Edits to a minibinder against a Deinococcus serine/threonine protein kinase

The target is a serine/threonine protein kinase from Deinococcus, and the sequence shown may be only one domain of it.

Target sequence: MRLWPAALVLASAALAAPLTAYGNARFGYLVAAPAGLQAQRSPDNGDGQSWQSADGQVKVSVWGSHAPGVLNQATPAAWMAHSAQGWREQGARLTYRRLLPGAFVLSGFQKDGRIFYQKVLVRNGEEAAVLVVYPVARRAVWDRLAAQVASTLRWGQ

Starting binder, 67 residues: SQSEYQKKFDKLFLAIIDAIEKGDAKKAKKILKSKELKELFEKLDDGEKQRFLQRRPLIKSKIKKLE

This is the structural model for those sequences.
Amino acid sequence: MRLWPAALVLASAALAAPLTAYGNARFGYLVAAPAGLQAQRSPDNGDGQSWQSADGQVKVSVWGSHAPGVLNQATPAAWMAHSAQGWREQGARLTYRRLLPGAFVLSGFQKDGRIFYQKVLVRNGEEAAVLVVYPVARRAVWDRLAAQVASTLRWGQ
Amino acid sequence: SQSEYQKKFDKLFLAIIDAIEKGDAKKAKKILKSKELKELFEKLDDGEKQRFLQRRPLIKSKIKKLE
């Protein structure tokens, strides 16, 4: 069996990205967007939120969805396949796909050359999604930060 | 306003779903291809557009199975 290192001592300083919590009561999900992004006007119907950088080059969007029975999919893999097809129909190039318990991640390049990173939670005919879009020039920061934002997406119950 | 465009779009979306549930592929396809749906779609915010675009292949598949 694996043994842990004897005497391993790590620096105890934890660095947390400054994130601002968002909760959506209509669809029951939570996410945190990076501090410093400007929240845009939220829809009156309570159906999601978006944030963007002051120059508009970076965008974070979240949304929920109830899938009526005719749109419901039996597995996260089936949901991922339809989302991936939707991206391909938009002219996107997918470079990363990951299936997780009750979730999936898709990432790649939009038609306009920007990078997208999307995580989707799926349960009982429902989905909750976060999408981060950023230019290639900002990869040094946003490759990691997009994954961090996506990791905060969870069901609130 | 933006909320009014979303409400009108959602109404058409639900009409597509209702037509599919009733087995009326012709009506569902007509609404899906309508100028009104396309014009309302272009007024949605980015997240709302993506939600629809990622559902659209499944909607097309369901309509095709009814034909």

Every structure and every outcome below is computed, not measured in a laboratory.

Q: The starting design is the first current lead, and each mutant is compared with whichever design holds that place. In helix 4 of the binder, Leu53 is changed to arginine. Tell me what L53R does to affinity for the target.

A: It is predicted to lower it by a large margin, so the current lead stays as it is. Leu53 packs against the target's Gln90. With Arg53, the model finds no placement it can trust, so there are no new contacts to read. A likely reason is that a long, charged side chain is a poor substitute for a compact, greasy one here. Because this edit is made alone, the loss belongs to it.

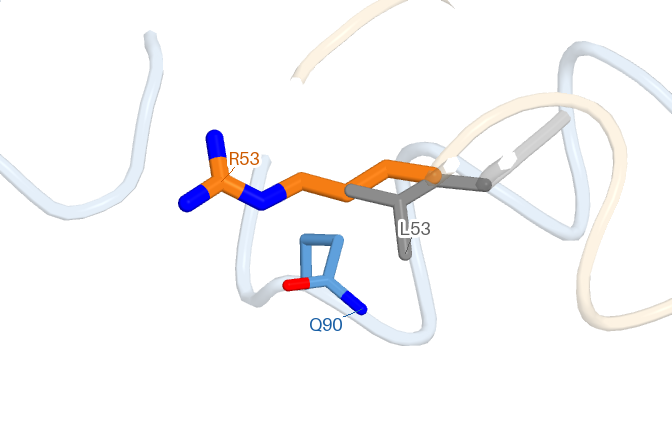
Close-up of L53R, with the target's Gln90. Only one of the repeated predictions is pictured each time, with dashes for its possible hydrogen bonds; only those that persist from model to model count as bonds in the text.

Q: Next come two edits at once, Ile17 to valine in helix 1 and Ser61 to glutamate in helix 4. Is I17V/S61E likely to be harmful to binding?

A: No, it is predicted to be beneficial, and the mutant becomes the current lead with both edits carried forward. Ile17 packs on the target's Pro68, Val70 and Leu71, while the smaller Val17 keeps only Pro68. Ser61 has no steady contact with the target, but Glu61 hydrogen-bonds to the target's His82. The longer, polar glutamate may outweigh the thinner packing at position 17, though the two edits are not tested apart.

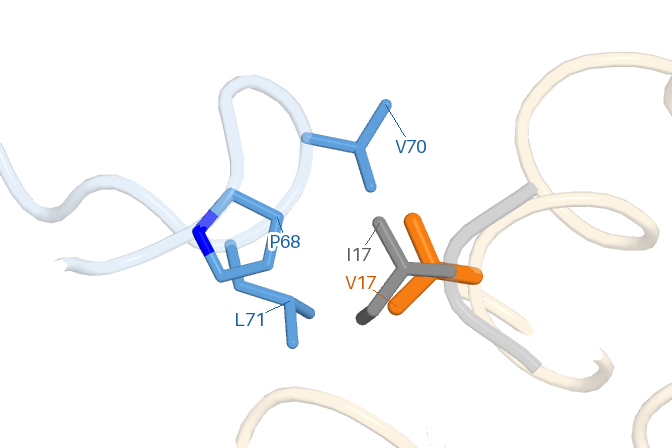
Close-up of I17V, with the target's Pro68, Val70 and Leu71.

Q: Arg55, in helix 4 of the binder, is cut back to alanine. I'm curious, and would appreciate your insight, about whether R55A leaves the target bound more firmly than the current lead does.

A: No, far less firmly, according to the prediction, and the current lead stays. Arg55 hydrogen-bonds to the target's Ser65 and to the backbone of its His66. Ala55 makes neither bond and only grazes the target's Leu71 and Trp79. The binder's Val17, Ile20 and Glu21 also lose their packing on the target. The probable cause is that alanine is too short and too nonpolar to replace arginine's hydrogen bonds.

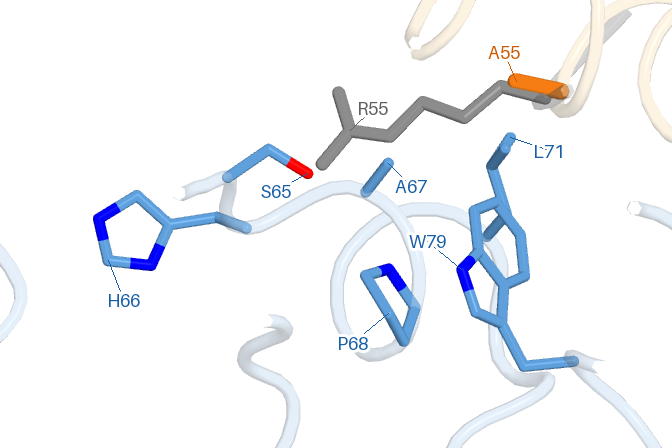
Close-up of R55A, with the target's Ser65, His66, Ala67, Pro68, Leu71 and Trp79.

Q: Two neighbours in helix 4 change together, Gln54 to arginine and Arg55 to lysine. Could Q54R/R55K give the binder a tighter hold on the target?

A: No, a looser hold is predicted, and neither edit is kept. Gln54 hydrogen-bonds to the target's Ser83 and Gln118 and packs on Ser83 and Trp87. Arg54 keeps the Ser83 packing and gains a salt bridge with the target's Glu127, but loses the rest. Lys55 still bonds to Ser65 but no longer to the His66 backbone. The whole binder also shifts: the salt bridge to the target's Lys59 passes from Asp46 to Asp45, and Gln50 leaves the target's Trp63. One new salt bridge apparently does not repay these losses, and the two edits cannot be judged separately.

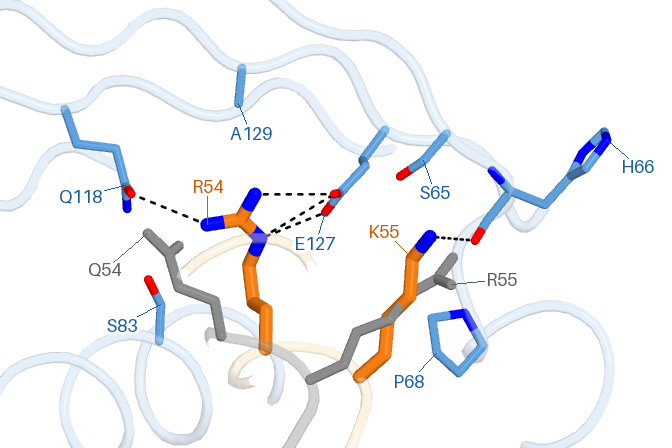
Close-up of Q54R/R55K, with the target's Ser65, His66, Pro68, Ser83, Gln118, Glu127 and Ala129.

Q: Now two positively charged residues of helix 4, Arg55 and Lys62, both become methionine. Tell me what R55M/K62M does to affinity for the target.

A: The prediction is that it lowers it greatly, and the current lead is unchanged. Arg55 holds the target's Ser65 and the His66 backbone, while Lys62 only brushes Val70 and Leu71. The model cannot place this mutant with confidence. Methionine is long but nonpolar, so it cannot make arginine's hydrogen bonds, which may be the heavier loss. The pairing leaves the share of K62M open.

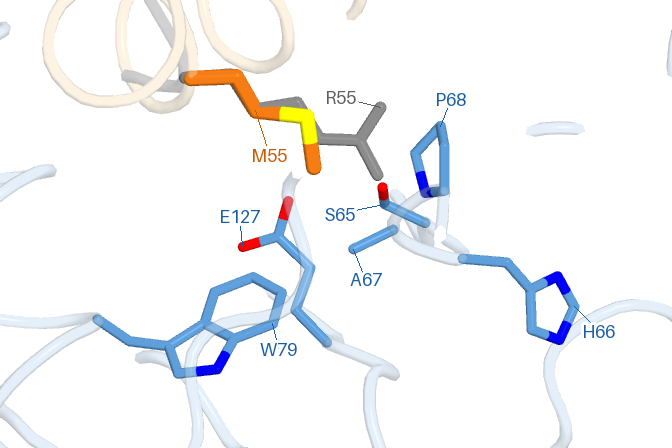
Close-up of R55M, laid onto the earlier design's pose, with the target's Ser65, His66, Ala67, Pro68, Trp79 and Glu127.

Q: One edit falls in each helix here: Gln6 to histidine in helix 1 and Arg51 to serine in helix 4. Is Q6H/R51S likely to be harmful to binding?

A: No, it is predicted to be about neutral, and with no gain to show, it is not carried forward. His6 keeps Gln6's hydrogen bond to the target's Asn45 and also packs on it. Arg51 has a salt bridge with the target's Asp47, a hydrogen bond to the Gly64 backbone, and packing on Asp47, Trp63 and Ser65. Ser51 keeps only the Trp63 packing. New packing by the binder's Asp45 on the target's Pro43, and by Arg55 on Ala67, may help balance that loss.

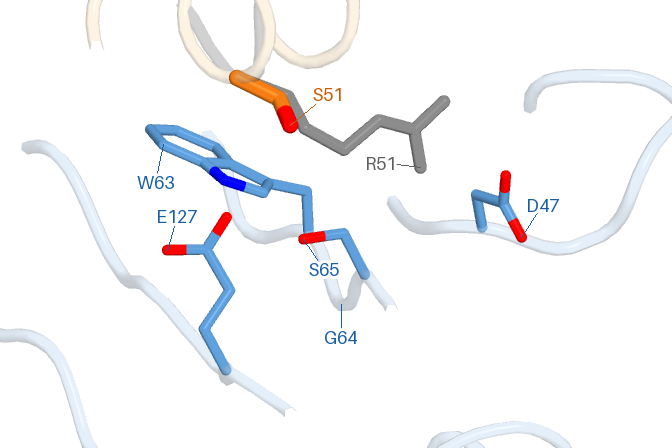
Close-up of R51S, with the target's Asp47, Trp63, Gly64, Ser65 and Glu127.

Q: In helix 4, Arg55 becomes serine and Ile59 becomes valine. I'm curious, and would appreciate your insight, about whether R55S/I59V leaves the target bound more firmly than the current lead does.

A: No, much less firmly by prediction, and the current lead stands. Arg55 makes its bonds to Ser65 and the His66 backbone, and Ile59 packs on the target's Leu71. The mutant has no placement the model can vouch for. Serine is polar but much shorter than arginine, so it may simply fail to reach. How much I59V adds is unknown.

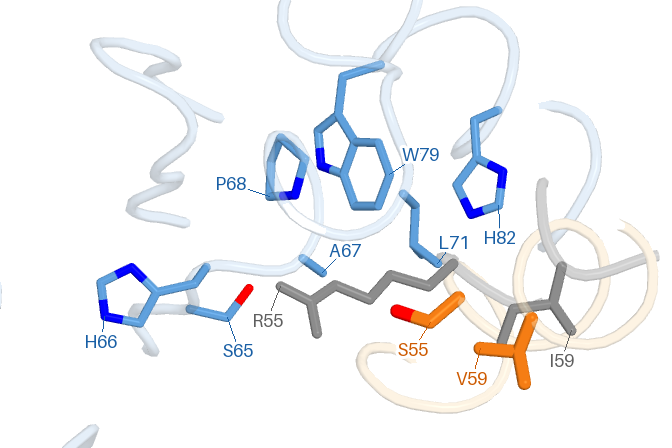
Close-up of R55S/I59V, with the target's Ser65, His66, Ala67, Pro68, Leu71, Trp79 and His82.

Q: Ile20 in helix 1 is trimmed to valine, and Pro57 in helix 4 becomes leucine. Could I20V/P57L give the binder a tighter hold on the target?

A: No, a far looser hold is expected, and both edits are dropped. Ile20 packs on the target's Val70, and Pro57 packs on its Gln85 and Gly86. The model gives no reliable position for the mutant. Both replacements are nonpolar, like the originals, so the contacts alone do not explain so large a drop, nor do they show which edit is to blame.

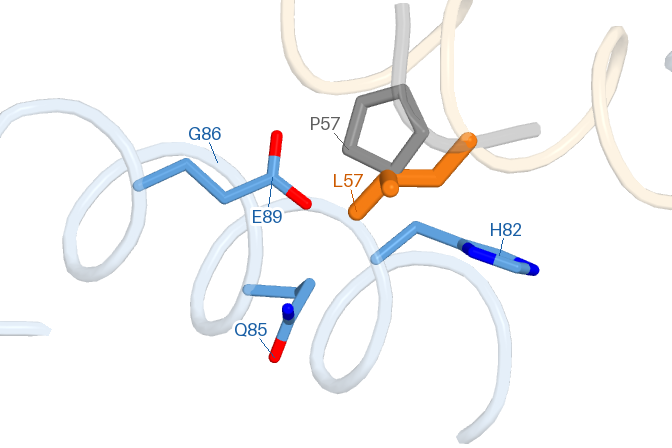
Close-up of P57L, with the target's His82, Gln85, Gly86 and Glu89.

Q: Gly47 in helix 4, which has no side chain to offer and sits near the target's Ser61 and Trp63, becomes phenylalanine. Tell me what G47F does to affinity for the target.

A: It is predicted to raise it, and the mutant is the new current lead. Phe47 packs on the target's Pro43, Asp47, Gly48 and Trp63, where glycine makes only slight contact. A large aromatic ring probably covers surface that glycine leaves bare. As a single edit, G47F earns the credit by itself.

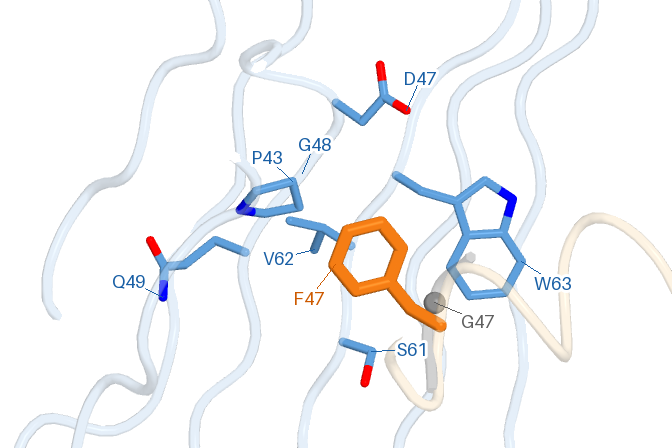
Close-up of G47F, with the target's Pro43, Asp47, Gly48, Gln49, Ser61, Val62 and Trp63.

Q: Val17 in helix 1 becomes leucine, and Arg51 in helix 4 becomes methionine. Is V17L/R51M likely to be harmful to binding?

A: Yes, it is predicted to be very harmful, so the current lead remains. Val17 packs on the target's Pro68 and Leu71. Arg51 has its salt bridge with Asp47, its bond to the Gly64 backbone, and packing on Asp47 and Trp63. The model places the mutant nowhere with confidence. Losing the charge at position 51 is a doubtful explanation, since R51S, paired with Q6H, loses the same salt bridge at no predicted cost. The cause stays unresolved.

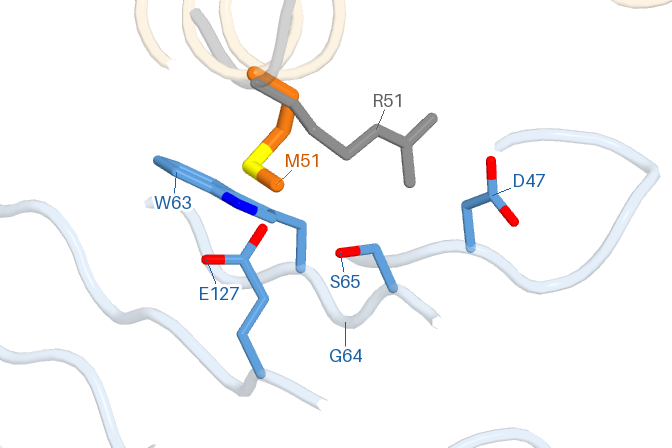
Close-up of R51M, laid onto the earlier design's pose, with the target's Asp47, Trp63, Gly64, Ser65 and Glu127.

Q: Two helix 1 residues change, Gln6 to tyrosine and Val17 to lysine. I'm curious, and would appreciate your insight, about whether Q6Y/V17K leaves the target bound more firmly than the current lead does.

A: No, the prediction is far less firmly, and neither edit is kept. Gln6 hydrogen-bonds to the target's Asn45 and Asp47, and Val17 packs on Pro68 and Leu71. No trustworthy placement emerges for the mutant. A charged lysine is a poor match for nonpolar Pro68 and Leu71, which may account for part of the loss, but Q6Y could contribute too.

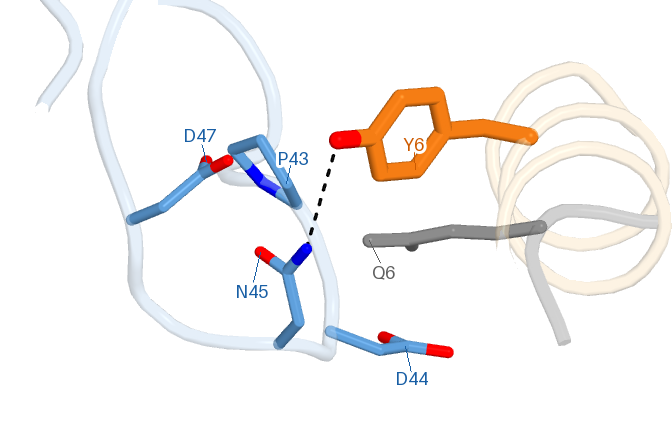
Close-up of Q6Y, with the target's Pro43, Asp44, Asn45 and Asp47.

Q: Glu21 in helix 1 becomes arginine, reversing its charge, and Arg51 in helix 4 becomes glutamine. Could E21R/R51Q give the binder a tighter hold on the target?

A: No, a much looser hold is predicted, and the current lead stays. Glu21 packs on the target's Val70, and Arg51 reaches Asp47, Trp63 and the Gly64 backbone. Once more the model cannot settle the mutant on the target. The contacts do not say which edit does the damage, and reversing a charge and removing one are both candidates.

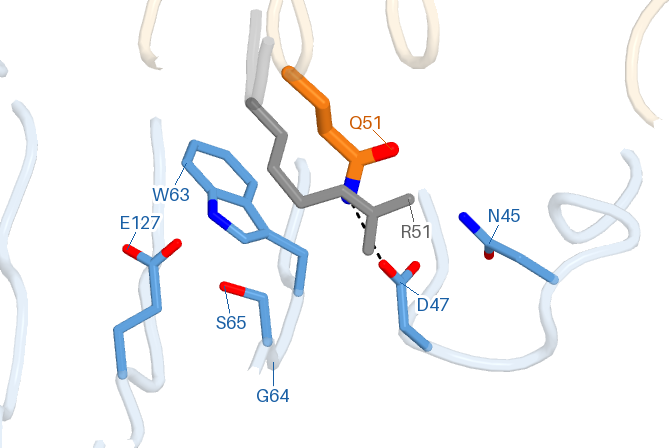
Close-up of R51Q, with the target's Asn45, Asp47, Trp63, Gly64, Ser65 and Glu127.

Q: In helix 4, Gln54 becomes leucine and Glu61 becomes threonine. Tell me what Q54L/E61T does to affinity for the target.

A: It is predicted to lower it, and the current lead is kept. Leu54 packs on more of the target, touching Trp63, Ser83, Gly86 and Trp87, but gives up Gln54's hydrogen bonds to Ser83 and Gln118. Thr61 loses Glu61's bond to His82. Arg55 also loses its bond to Ser65, while Lys62 gains one to the Val70 backbone. Extra greasy contact seems not to make up for the lost polar ones, though the pair cannot be split.

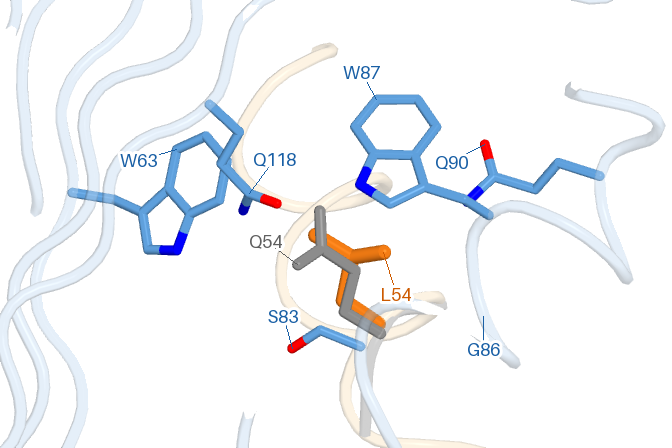
Close-up of Q54L, with the target's Trp63, Ser83, Gly86, Trp87, Gln90 and Gln118.

Q: Phe13 in helix 1 becomes leucine, and Glu48 in helix 4 becomes glutamine. Is F13L/E48Q likely to be harmful to binding?

A: No, it is predicted to be beneficial, and the mutant takes over as the current lead with both edits. Phe13 packs on the target's Pro68 and Leu71, and Leu13 has no steady contact there. Glu48 sits close to the target's Asp47, negative beside negative, whereas Gln48 hydrogen-bonds to it. Ser3 also picks up packing on the target's Asn45. Relief of the charge clash is the likelier source of the gain, but no mutant isolates it.

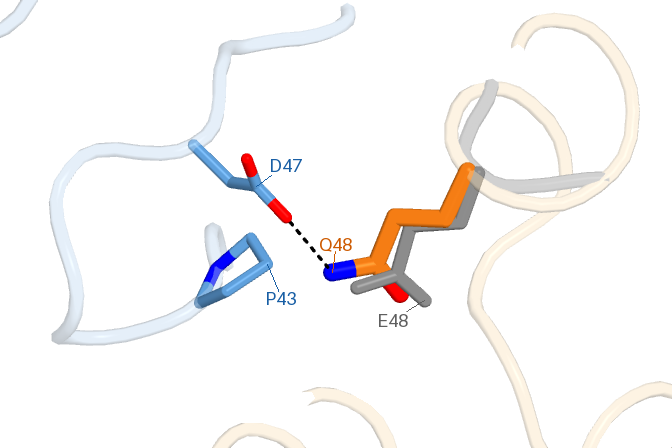
Close-up of E48Q, with the target's Pro43 and Asp47.

Q: Two helix 4 edits come together, Phe47 to tyrosine and Arg56 to methionine. I'm curious, and would appreciate your insight, about whether F47Y/R56M leaves the target bound more firmly than the current lead does.

A: No, less firmly, the prediction says, and the current lead holds. Tyr47 keeps all of Phe47's packing and adds hydrogen bonds to the target's Asp47 and the Gly48 backbone. Arg56, however, has a salt bridge with the target's Glu89, and Met56 barely meets that residue. Gln48 also loses its bond to Asp47. Uncharged methionine cannot form the salt bridge, which may explain the drop, but F47Y is not cleared.

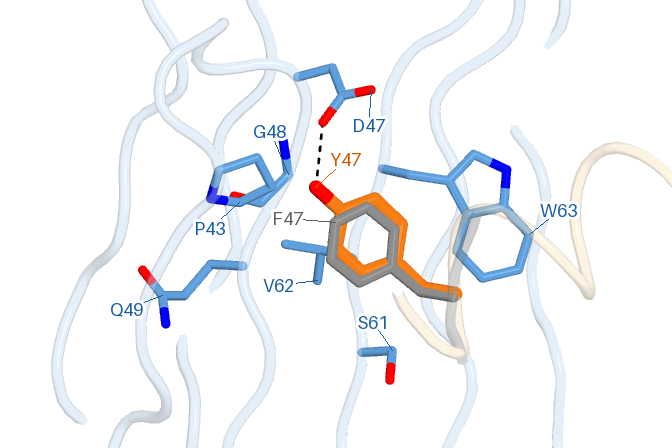
Close-up of F47Y, with the target's Pro43, Asp47, Gly48, Gln49, Ser61, Val62 and Trp63.

Q: Glu21 in helix 1 becomes proline, and Arg55 in helix 4 becomes tyrosine. Could E21P/R55Y give the binder a tighter hold on the target?

A: No, a far looser hold is predicted, and the current lead is not replaced. Pro21 packs on the target's Val70, which Glu21 only skims. Tyr55 keeps the bond to Ser65 and packs on Ser65, Ala67, Leu71 and Trp79. Elsewhere, Gln50 loses its bond to Gln90 and Gln54 its bond to Ser83. The local contacts look richer, so they do not explain the result; proline's tendency to disrupt helices is one possible cause.

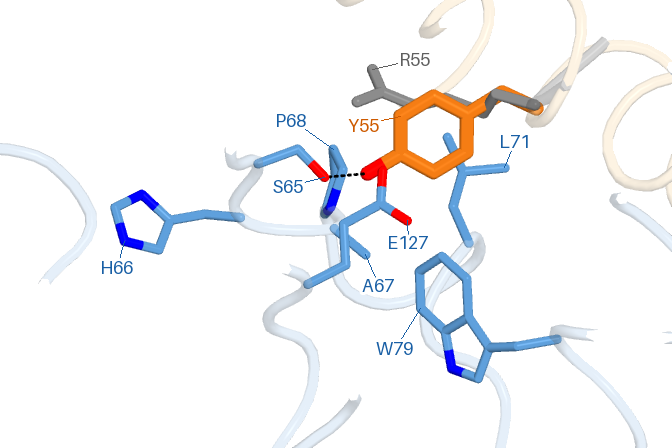
Close-up of R55Y, with the target's Ser65, His66, Ala67, Pro68, Leu71, Trp79 and Glu127.

The overall best is therefore the F13L/E48Q mutant, which also carries I17V, S61E and G47F. It is predicted to bind far better than the starting design.

Final binder: SQSEYQKKFDKLLLAIVDAIEKGDAKKAKKILKSKELKELFEKLDDFQKQRFLQRRPLIKEKIKKLE

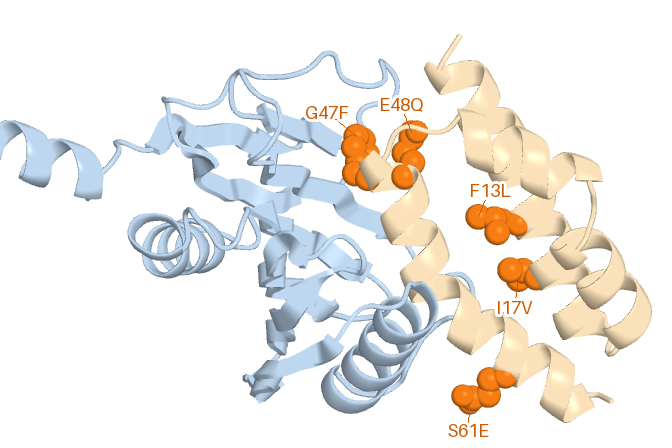
The whole final complex, target pale blue and binder pale orange, with the side chains that differ from the start as orange spheres.

What does this target want from a binder? The predictions favor a helix 4 that carries most of the interface, with helix 1 in support. At position 55 they favor arginine: alanine alone is very costly, and lysine, methionine, serine and tyrosine all do worse in company with other edits. Position 53 wants a nonpolar side chain such as leucine, not a charged arginine. Position 47 wants a large aromatic one, and phenylalanine is the clearest single gain; tyrosine there remains unsettled.

Charge should complement the target. Near its Asp47, the predictions favor neutral glutamine over glutamate at position 48, and near its Glu89 they favor keeping Arg56, though both lessons come from paired edits. Asp46 facing the target's Lys59 and Lys60 facing Glu89 follow the same logic but are never changed directly. At position 54, glutamine's hydrogen bonds look worth more than arginine's charge or leucine's grease, and at position 61 glutamate can reach His82; these too rest on pairs.

In helix 1, valine at position 17 suits the nonpolar patch of Pro68 and Leu71, while leucine and lysine appear only in mutants that fail badly. Arginine or proline at position 21, and the joint change of Ile20 and Pro57, are best avoided until tested singly. Position 51 stays open: serine is tolerated alongside Q6H, yet methionine and glutamine each appear in a poor pair, so arginine is the cautious choice.